Mutating a nanobody against the UPF0122 protein HMPREF9707_00494

The target was the UPF0122 protein HMPREF9707_00494 from Aerococcaceae, or possibly one domain of it.

Target sequence: MFLENMVLMGQLFPIYKQLLTDRQRDVMAMYYEEDFSLAEIAEQLNITRQGVRDNLKRAENALLHYEETLKVNQKRLSRLDYYRELLPYVADSDGRELIQQLIQQEE

The site took in helical residues near the target's N-terminus, the helix and loop running from Tyr31 to Leu38, Arg53 in a further helix, and Glu107 at the end of the chain. The binder was a nanobody of 125 residues, numbered sequentially along its chain.

Starting nanobody: QVQLVESGGGSVQAGGSLRLSCAASGYTSHIKAMGWFRQAPGKEREGVAALDTDDGETYYADSVKGRFTVSLDNAKNTVYLQMNSLKPEDTALYYCAAQQVVRDSSGRALAVLYWGQGTQVTVSA

Folding the sequences together gives this model.
């Protein structure tokens, strides 16, 4: 489980973070978005390192469950593949720019 | 970015042991986790073992629990995989992986997984 999480958390957290508790969201943001260590998060939030670890585990498991059920990230990646596949078929510069805007919205 | 070099693969009879090493070099700051994946022919790559580099907590696939041990030498930026009681089904190309935080052009932190080239492990009956 943790091994798959090494790849996914940067993708899943932005999508699903509003479904987490406030504490879980704060801990995840510090860890994955602000590059804080577990010790720095514990000090910032005035909780133990174990408390930080527990919140991370619960939040990560919740995100994986949401994605398994809703597949928002899987579908986002599929749309990106289609947009990139379309580019060779569109010669018009305005059309190509629109596809690039769609790609940017998914990134 | 980090560079990863695996070593220690080879052939061994069932029941034997091997120890894999993965040295991290280059830009080694902000590594959040290191671990091992494997891929057998015709199968998807699967996670084997990993550890969190901040607190040393370790994780294992169910198929290797009790037989494999992952460890880290922080001074050498080297992760090890001790493989005991090897079985023919452990035969695979073993990859080292590191999760490293990098920042994009907007300044957002992103966790990226970097891979080594792999080292072959073959377990004969």
């Amino acid at each position: 489980m943790f091994l798959e999480n090494m790849v996914l958390m940067g993708q899943l957290f932005p999508i699903y973070k509003q479904l987490l508790t406030d504490r879980q969201r704060d801990v995840m943001a510090m860890y994955y978005e602000e590059d804080f260590s577990l010790a720095e998060i514990a000090e910032q939030l005035n909780i133990t390192r174990q408390g930080v670890r527990d919140n991370l585990k619960r939040a990560e498991n919740a995100l994986l469950h949401y994605e398994e059920t809703l597949k928002v990230n899987q579908k986002r990646l599929s749309r990106l593949d289609y947009y990139r596949e379309l580019l060779p078929y569109v010669a018009d510069s305005d059309g190509r720019e629109l596809i690039q805007q769609l790609i940017q919205q998914e990134e | 970015q980090v560079q990863l070099v695996e070593s220690g693969g080879g052939s061994v009879q069932a029941g034997g042991s091997l120890r894999l090493s993965c040295a991290a070099s280059g830009y080694t700051s902000h590594i959040k986790a290191m671990g091992w994946f494997r891929q057998a022919p015709g199968k998807e790559r699967e996670g084997v073992a990993a550890l969190d580099t901040d607190d040393g907590e370790t994780y294992y696939a169910d198929s290797v629990k009790g037989r494999f041990t992952v460890s880290l030498d922080n001074a050498k930026n080297t992760v090890y995989l001790q493989m005991n009681s090897l079985k023919p089904e452990d035969t695979a190309l073993y990859y080292c992986a590191a999760q490293q935080v990098v920042r994009d052009s907007s300044g957002r932190a992103l966790a990226v997984l970097y891979w080594g080239q792999g080292t072959q492990v073959t377990v004969s009956a």

All structures and binding outcomes described here came from computation, not from measurement. Each mutant was made from the working design, the best one so far, and compared with it. Residues belong to the nanobody unless marked as the target's.

1. H30Y/Y59F changed His30 in CDR1 and Tyr59 in CDR2. Neither had known partners, because the starting nanobody could not be placed reliably on the target. The pair was predicted to be unfavorable for binding. The mutant's placement was equally uncertain, so no contact explained the result, and both mutations were dropped.

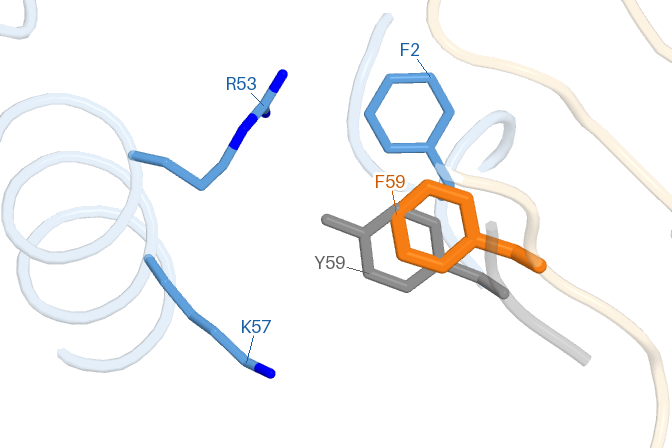
Y59F beside target Phe2, Arg53 and Lys57, with the old side chain in gray, the new one in orange and target residues in blue. Here and below, any dashes link polar atoms that lie close in one sampled model; the text goes by what most predictions agree on, which may be fewer bonds.

2. A109I/L113Y enlarged Ala109 and Leu113 in CDR3, whose contacts were likewise undefined. Under these mutations, predicted binding was worse. The added bulk brought no dependable binding arrangement, and the effects of the two changes could not be separated.

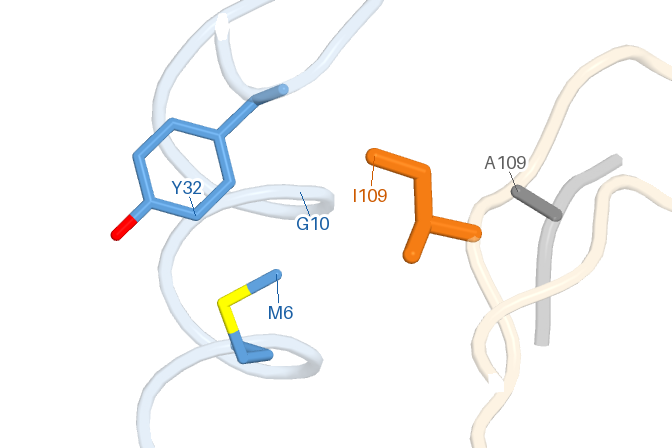
A109I with target Met6, Gly10 and Tyr32, the old binder superimposed on the new pose.

3. V101D put a negative charge in place of Val101, a CDR3 residue with no established partner. The mutant was classified as affinity-reducing in the prediction. Aspartate is costly to shield from water, but without a trustworthy structure the cause remained open.

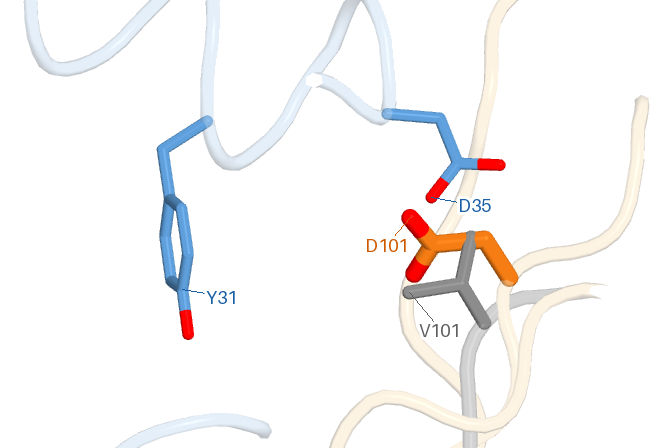
V101D near target Tyr31 and Asp35.

4. L113W replaced Leu113, still without defined contacts, by the largest aromatic residue. In predicted binding, the advantage went to the working design. The tryptophan mutant did not settle on the target either, leaving no structural explanation.

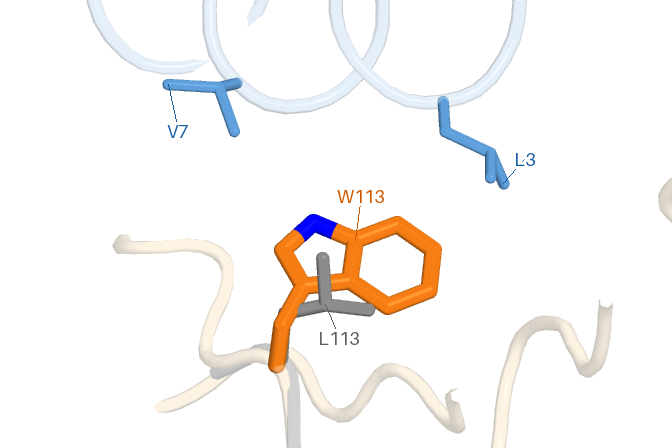
L113W with target Leu3 and Val7, the old binder superimposed on the new pose.

5. E57K/L113M reversed the charge of Glu57 in CDR2 and exchanged Leu113 for flexible methionine; neither original residue had an assignable contact. The combination was computed to be unfavorable for binding. Its position on the target stayed unresolved, and the starting sequence remained the working design.

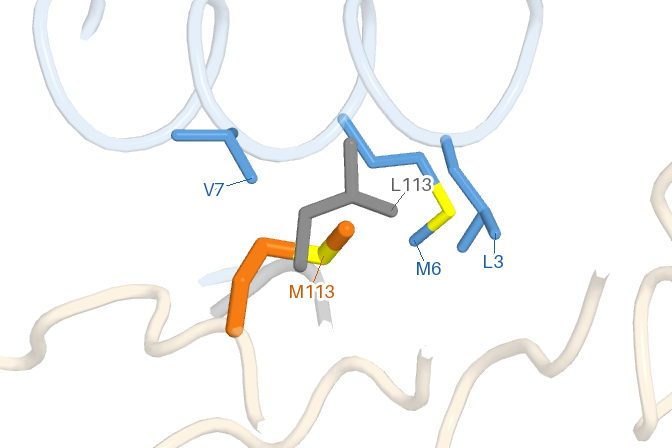
L113M near target Leu3, Met6 and Val7.

6. Q99F replaced the polar Gln99 of CDR3, which had no known partner, with an aromatic ring. Under Q99F, predicted binding was far better. The nanobody now took up a well-defined position, with Phe99 resting against target Met6, Val7 and Tyr32. These side chains offer a largely nonpolar surface, which a phenyl ring can cover without burying polar groups as glutamine would. The ring probably served as an anchor, and Q99F was carried forward.

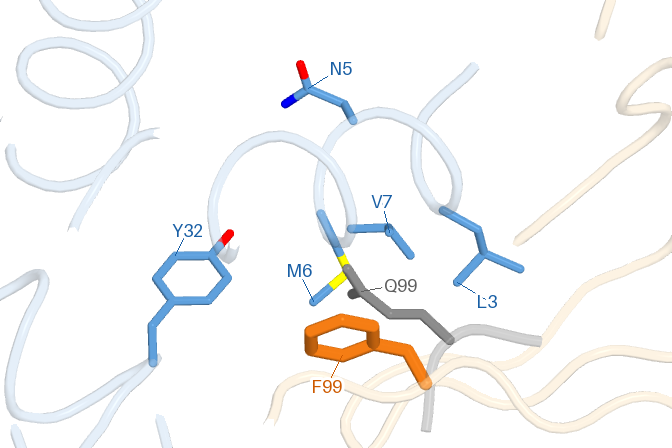
Q99F among target Leu3, Asn5, Met6, Val7 and Tyr32.

7. V112L lengthened Val112 in CDR3, which made no persistent contact with the target. The prediction classified the mutant as affinity-neutral. Leucine found no lasting partner either, so its extra carbon presumably had nothing to contribute. Valine was retained.

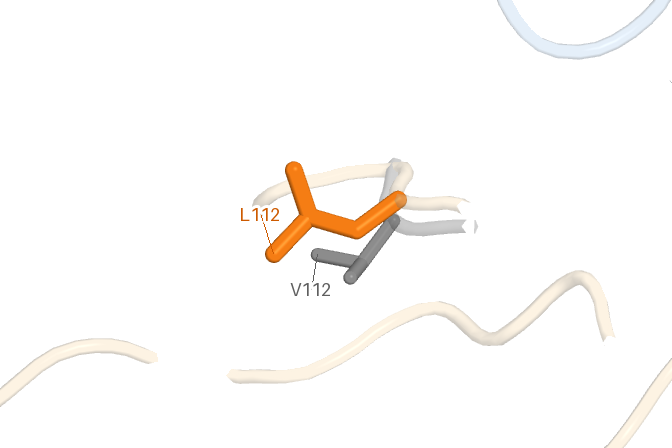
V112L, with no target residue close enough to be drawn.

8. V102T exchanged a methyl group for a hydroxyl at Val102, another CDR3 residue without a steady partner. Against the working design, predicted binding was essentially a tie. Threonine also stayed clear of the target, which probably made the change in polarity unimportant. It was not adopted.

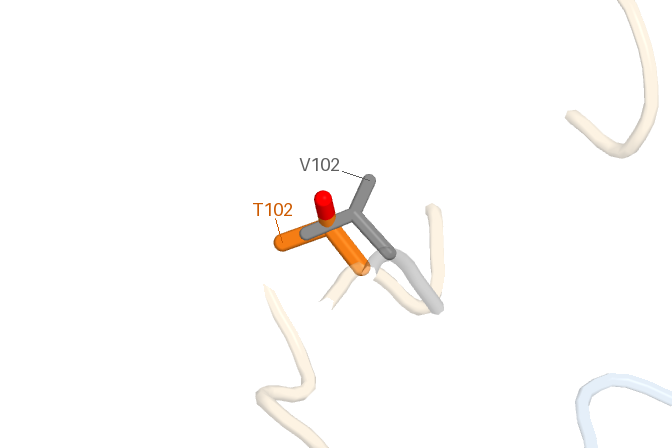
V102T, with no target residue near enough to appear.

9. A33N altered Ala33 in CDR1, whose methyl group lay against target Phe2 and Met6. The mutation was predicted to be strongly unfavorable for binding. The complex lost its defined arrangement. Asparagine is both larger and more polar than alanine, and a close, nonpolar junction probably had neither the room nor the hydrogen-bonding partners it needed.

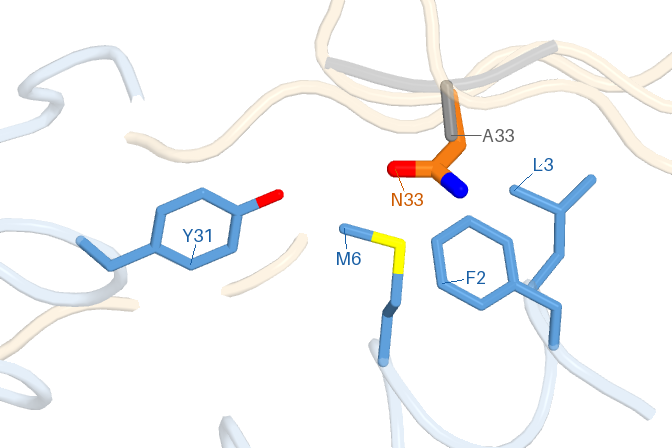
A33N with target Phe2, Leu3, Met6 and Tyr31, the mutant superimposed on the earlier design's pose.

10. A50L/Y59W enlarged two CDR2 residues. Ala50 had touched target Phe2 and Leu3, while Tyr59 had lain against target Phe2 and hydrogen-bonded to target Arg53. Under the pair, computed binding was far worse. The nanobody could no longer be placed reliably. Crowding around target Phe2 was a plausible cause, as was loss of the tyrosine hydroxyl, but neither mutation was tested alone.

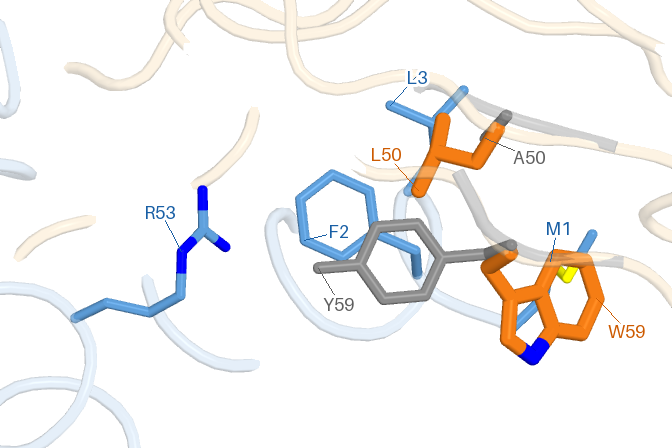
A50L/Y59W with target Met1, Phe2, Leu3 and Arg53, the mutant superimposed on the earlier design's pose.

11. F99W enlarged the ring that sat against target Met6, Val7 and Tyr32. This mutant was classified as strongly affinity-reducing in the prediction. No dependable arrangement survived. Aromatic character alone was evidently insufficient, and the fused rings of tryptophan probably exceeded the space that phenylalanine filled.

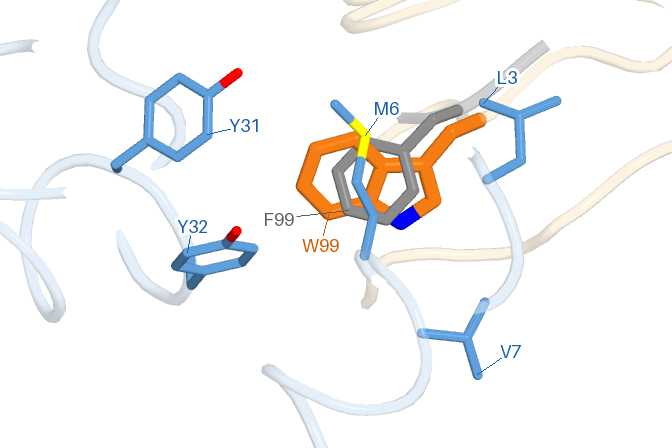
F99W among target Leu3, Met6, Val7, Tyr31 and Tyr32.

12. V101H changed Val101, which in the working design lay against target Tyr32 and Asp35. The predicted advantage in binding stayed with the working design. Histidine still touched target Tyr32 and formed a hydrogen bond to its backbone, but lost contact with target Asp35. The new bond apparently did not make up for the fit of a branched, nonpolar side chain.

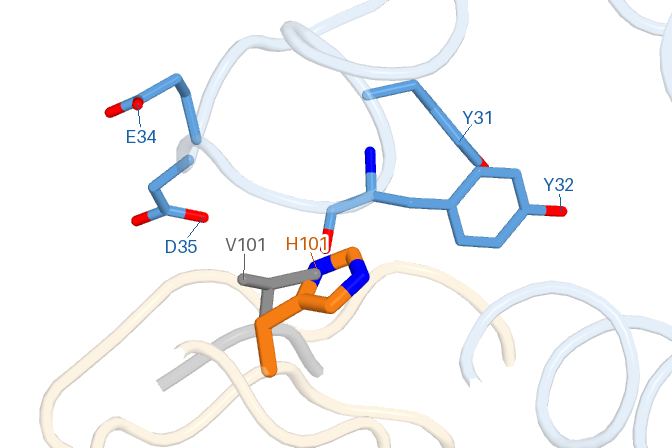
V101H near target Tyr31, Tyr32, Glu34 and Asp35.

13. D54I/V101K changed Asp54 in CDR2, which had touched target Leu38 and hydrogen-bonded to its backbone, together with Val101, the neighbor of target Tyr32 and Asp35. The pair was predicted to be unfavorable for binding. Ile54 touched only target Ser37. Lys101 left target Tyr32 to lie along target Glu33 and Glu34, bonding to the Glu33 backbone and forming a salt bridge with target Asp35. Nearby, Lys32 and Asp52 exchanged old contacts for new hydrogen bonds, Asp52 giving up its salt bridge with target Arg53. The gains apparently fell short of the losses, though neither mutation could be singled out.

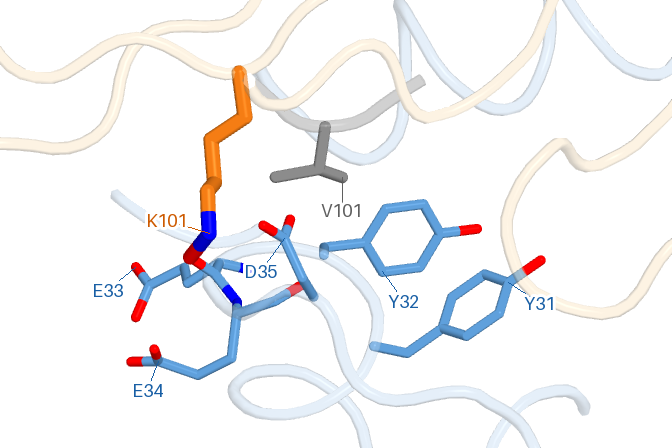
V101K near target Tyr31, Tyr32, Glu33, Glu34 and Asp35.

14. A97P changed Ala97 at the base of CDR3, where it only grazed target Leu3. Under A97P, modelled binding was worse. Proline made fuller contact with that leucine, so the contacts did not explain the decline. It also removes a backbone NH and restricts the chain, which may have strained the strand leading into the loop.

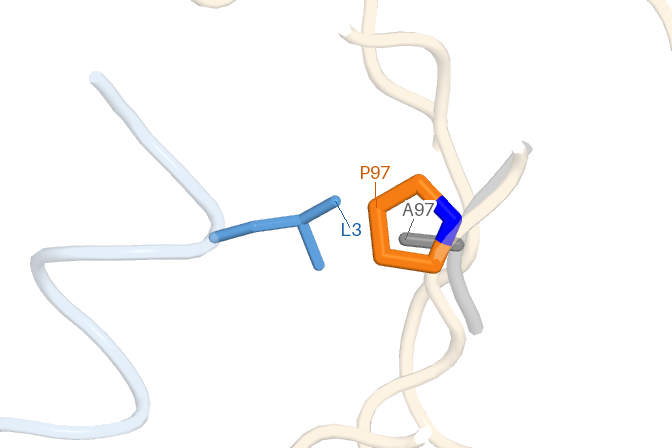
A97P beside target Leu3.

15. G35S/F99P changed Gly35 in CDR1, in marginal contact with target Leu3, and Phe99, which covered target Met6, Val7 and Tyr32. The predicted classification was strongly affinity-reducing. The mutant had no reliable position on the target. Loss of the phenyl ring was the likeliest cause, given the earlier results at position 99, although the serine may have contributed.

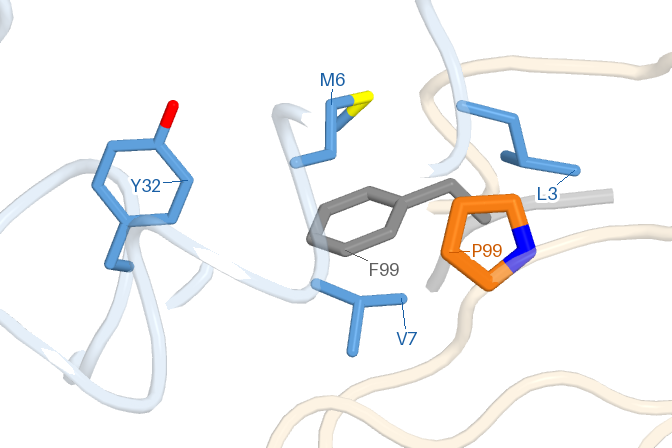
F99P near target Leu3, Met6, Val7 and Tyr32.

16. V101I added one carbon to the valine lying against target Tyr32 and Asp35. In predicted binding, the mutant had a large advantage over the working design. Isoleucine kept the same partners, so no new contact accounted for the gain. It probably filled the space more completely while preserving the branched, nonpolar character that aspartate, histidine and lysine lacked. V101I joined Q99F in the working design.

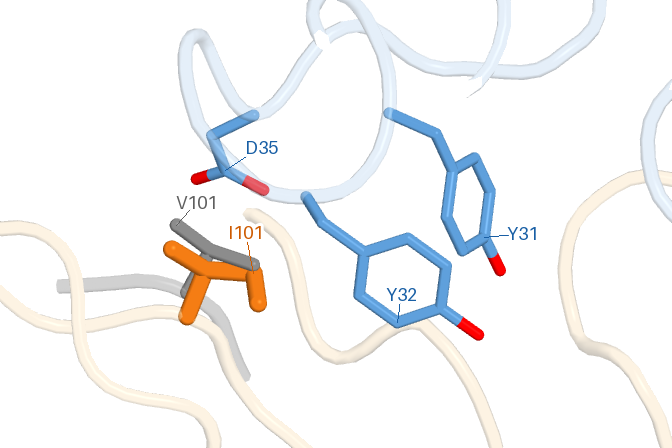
V101I beside target Tyr31, Tyr32 and Asp35.

17. F99Y added a hydroxyl to the ring facing target Met6, Val7 and Tyr32. The mutation was computed to be strongly unfavorable for binding. Tyrosine kept those contacts and hydrogen-bonded to the backbone of target Met6, while Asp52 came against target Phe2. However, Ala33 lost target Met6 and Leu113 lost target Leu3. Accommodating the hydroxyl seemed to shift the nanobody at the expense of neighboring nonpolar contacts, consistent with the tight fit suggested by tryptophan.

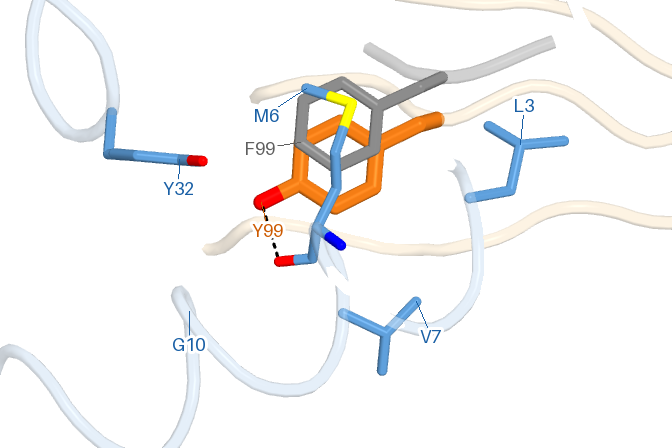
F99Y among target Leu3, Met6, Val7, Gly10 and Tyr32.

18. D52S/R103Y changed Asp52 in CDR2, which formed a salt bridge with target Arg53, and Arg103 in CDR3, which hydrogen-bonded to the backbone of target Glu33. Under the pair, predicted binding was better. Ser52 made a hydrogen bond to target Arg53 and Tyr103 preserved the backbone bond, while Ala33 lost contact with target Phe2. Both charges thus appeared dispensable, although the contacts did not reveal why the design improved or which mutation was responsible. Both were carried forward.

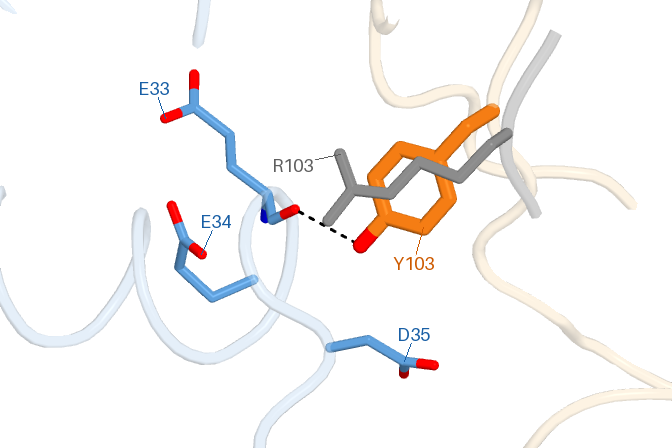
R103Y near target Glu33, Glu34 and Asp35.

19. R108Y replaced Arg108 in CDR3, which hydrogen-bonded to the backbone of target Glu107. The prediction classified this mutant as strongly affinity-reducing. Tyrosine made no lasting target contact, and the gains elsewhere, a hydrogen bond from His30 to target Asp35 and renewed contact of Ala33 with target Phe2, did not compensate. The reach and positive charge of arginine probably suited the acidic end of the target chain, so it was retained.

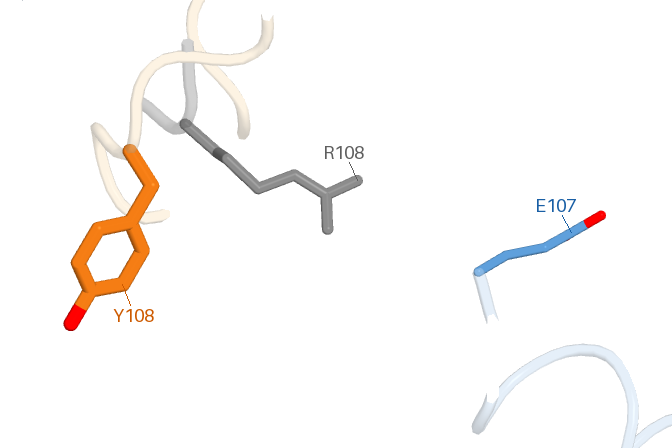
R108Y beside target Glu107.

The best design overall was Q99F/V101I/D52S/R103Y. It was predicted to bind far better than the starting nanobody, with a confidently modelled interface.

Final nanobody: QVQLVESGGGSVQAGGSLRLSCAASGYTSHIKAMGWFRQAPGKEREGVAALSTDDGETYYADSVKGRFTVSLDNAKNTVYLQMNSLKPEDTALYYCAAFQIVYDSSGRALAVLYWGQGTQVTVSA

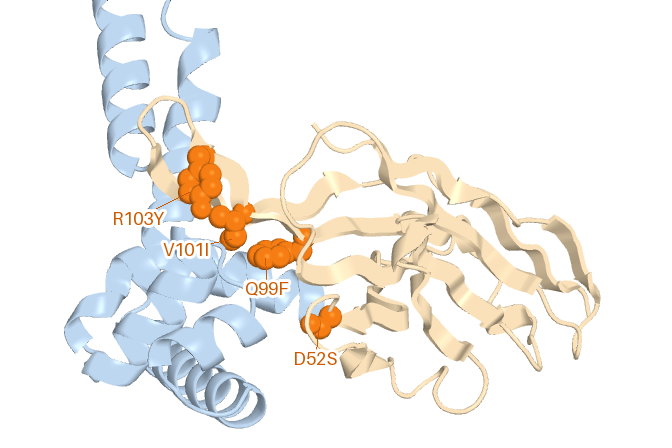
The whole final complex, with the target in pale blue, the binder in pale orange and the side chains that differ from the start as orange spheres.

The predictions favored a closely fitted nonpolar center. Target Met6, Val7 and Tyr32 were best met by phenylalanine at position 99, and target Tyr32 and Asp35 by isoleucine at 101. Small Ala33 and Ala50 sat against target Met6, Phe2 and Leu3, while Tyr59, Leu113 and the framework residue Phe37 covered more of the same N-terminal helix.

Around that center, the favored design used polar side chains. Ser52, Asp55 and Glu57 engaged target Arg53, Asp54 bonded to the backbone of target Leu38, and Lys32 paired with target Asp35. Tyr103 and Arg108 reached the backbone of target Glu33 and Glu107, respectively. Of these, only Arg108 was tested alone, and the prediction strongly favored keeping it. Conservative changes at 102 and 112 made little difference.

The predictions argued against a larger or hydroxylated ring at 99, polar or charged residues at 101, asparagine at 33, proline at 97, and enlarging 50 and 59 together. They favored preserving the nonpolar fit over gaining a hydrogen bond or salt bridge that disturbed it.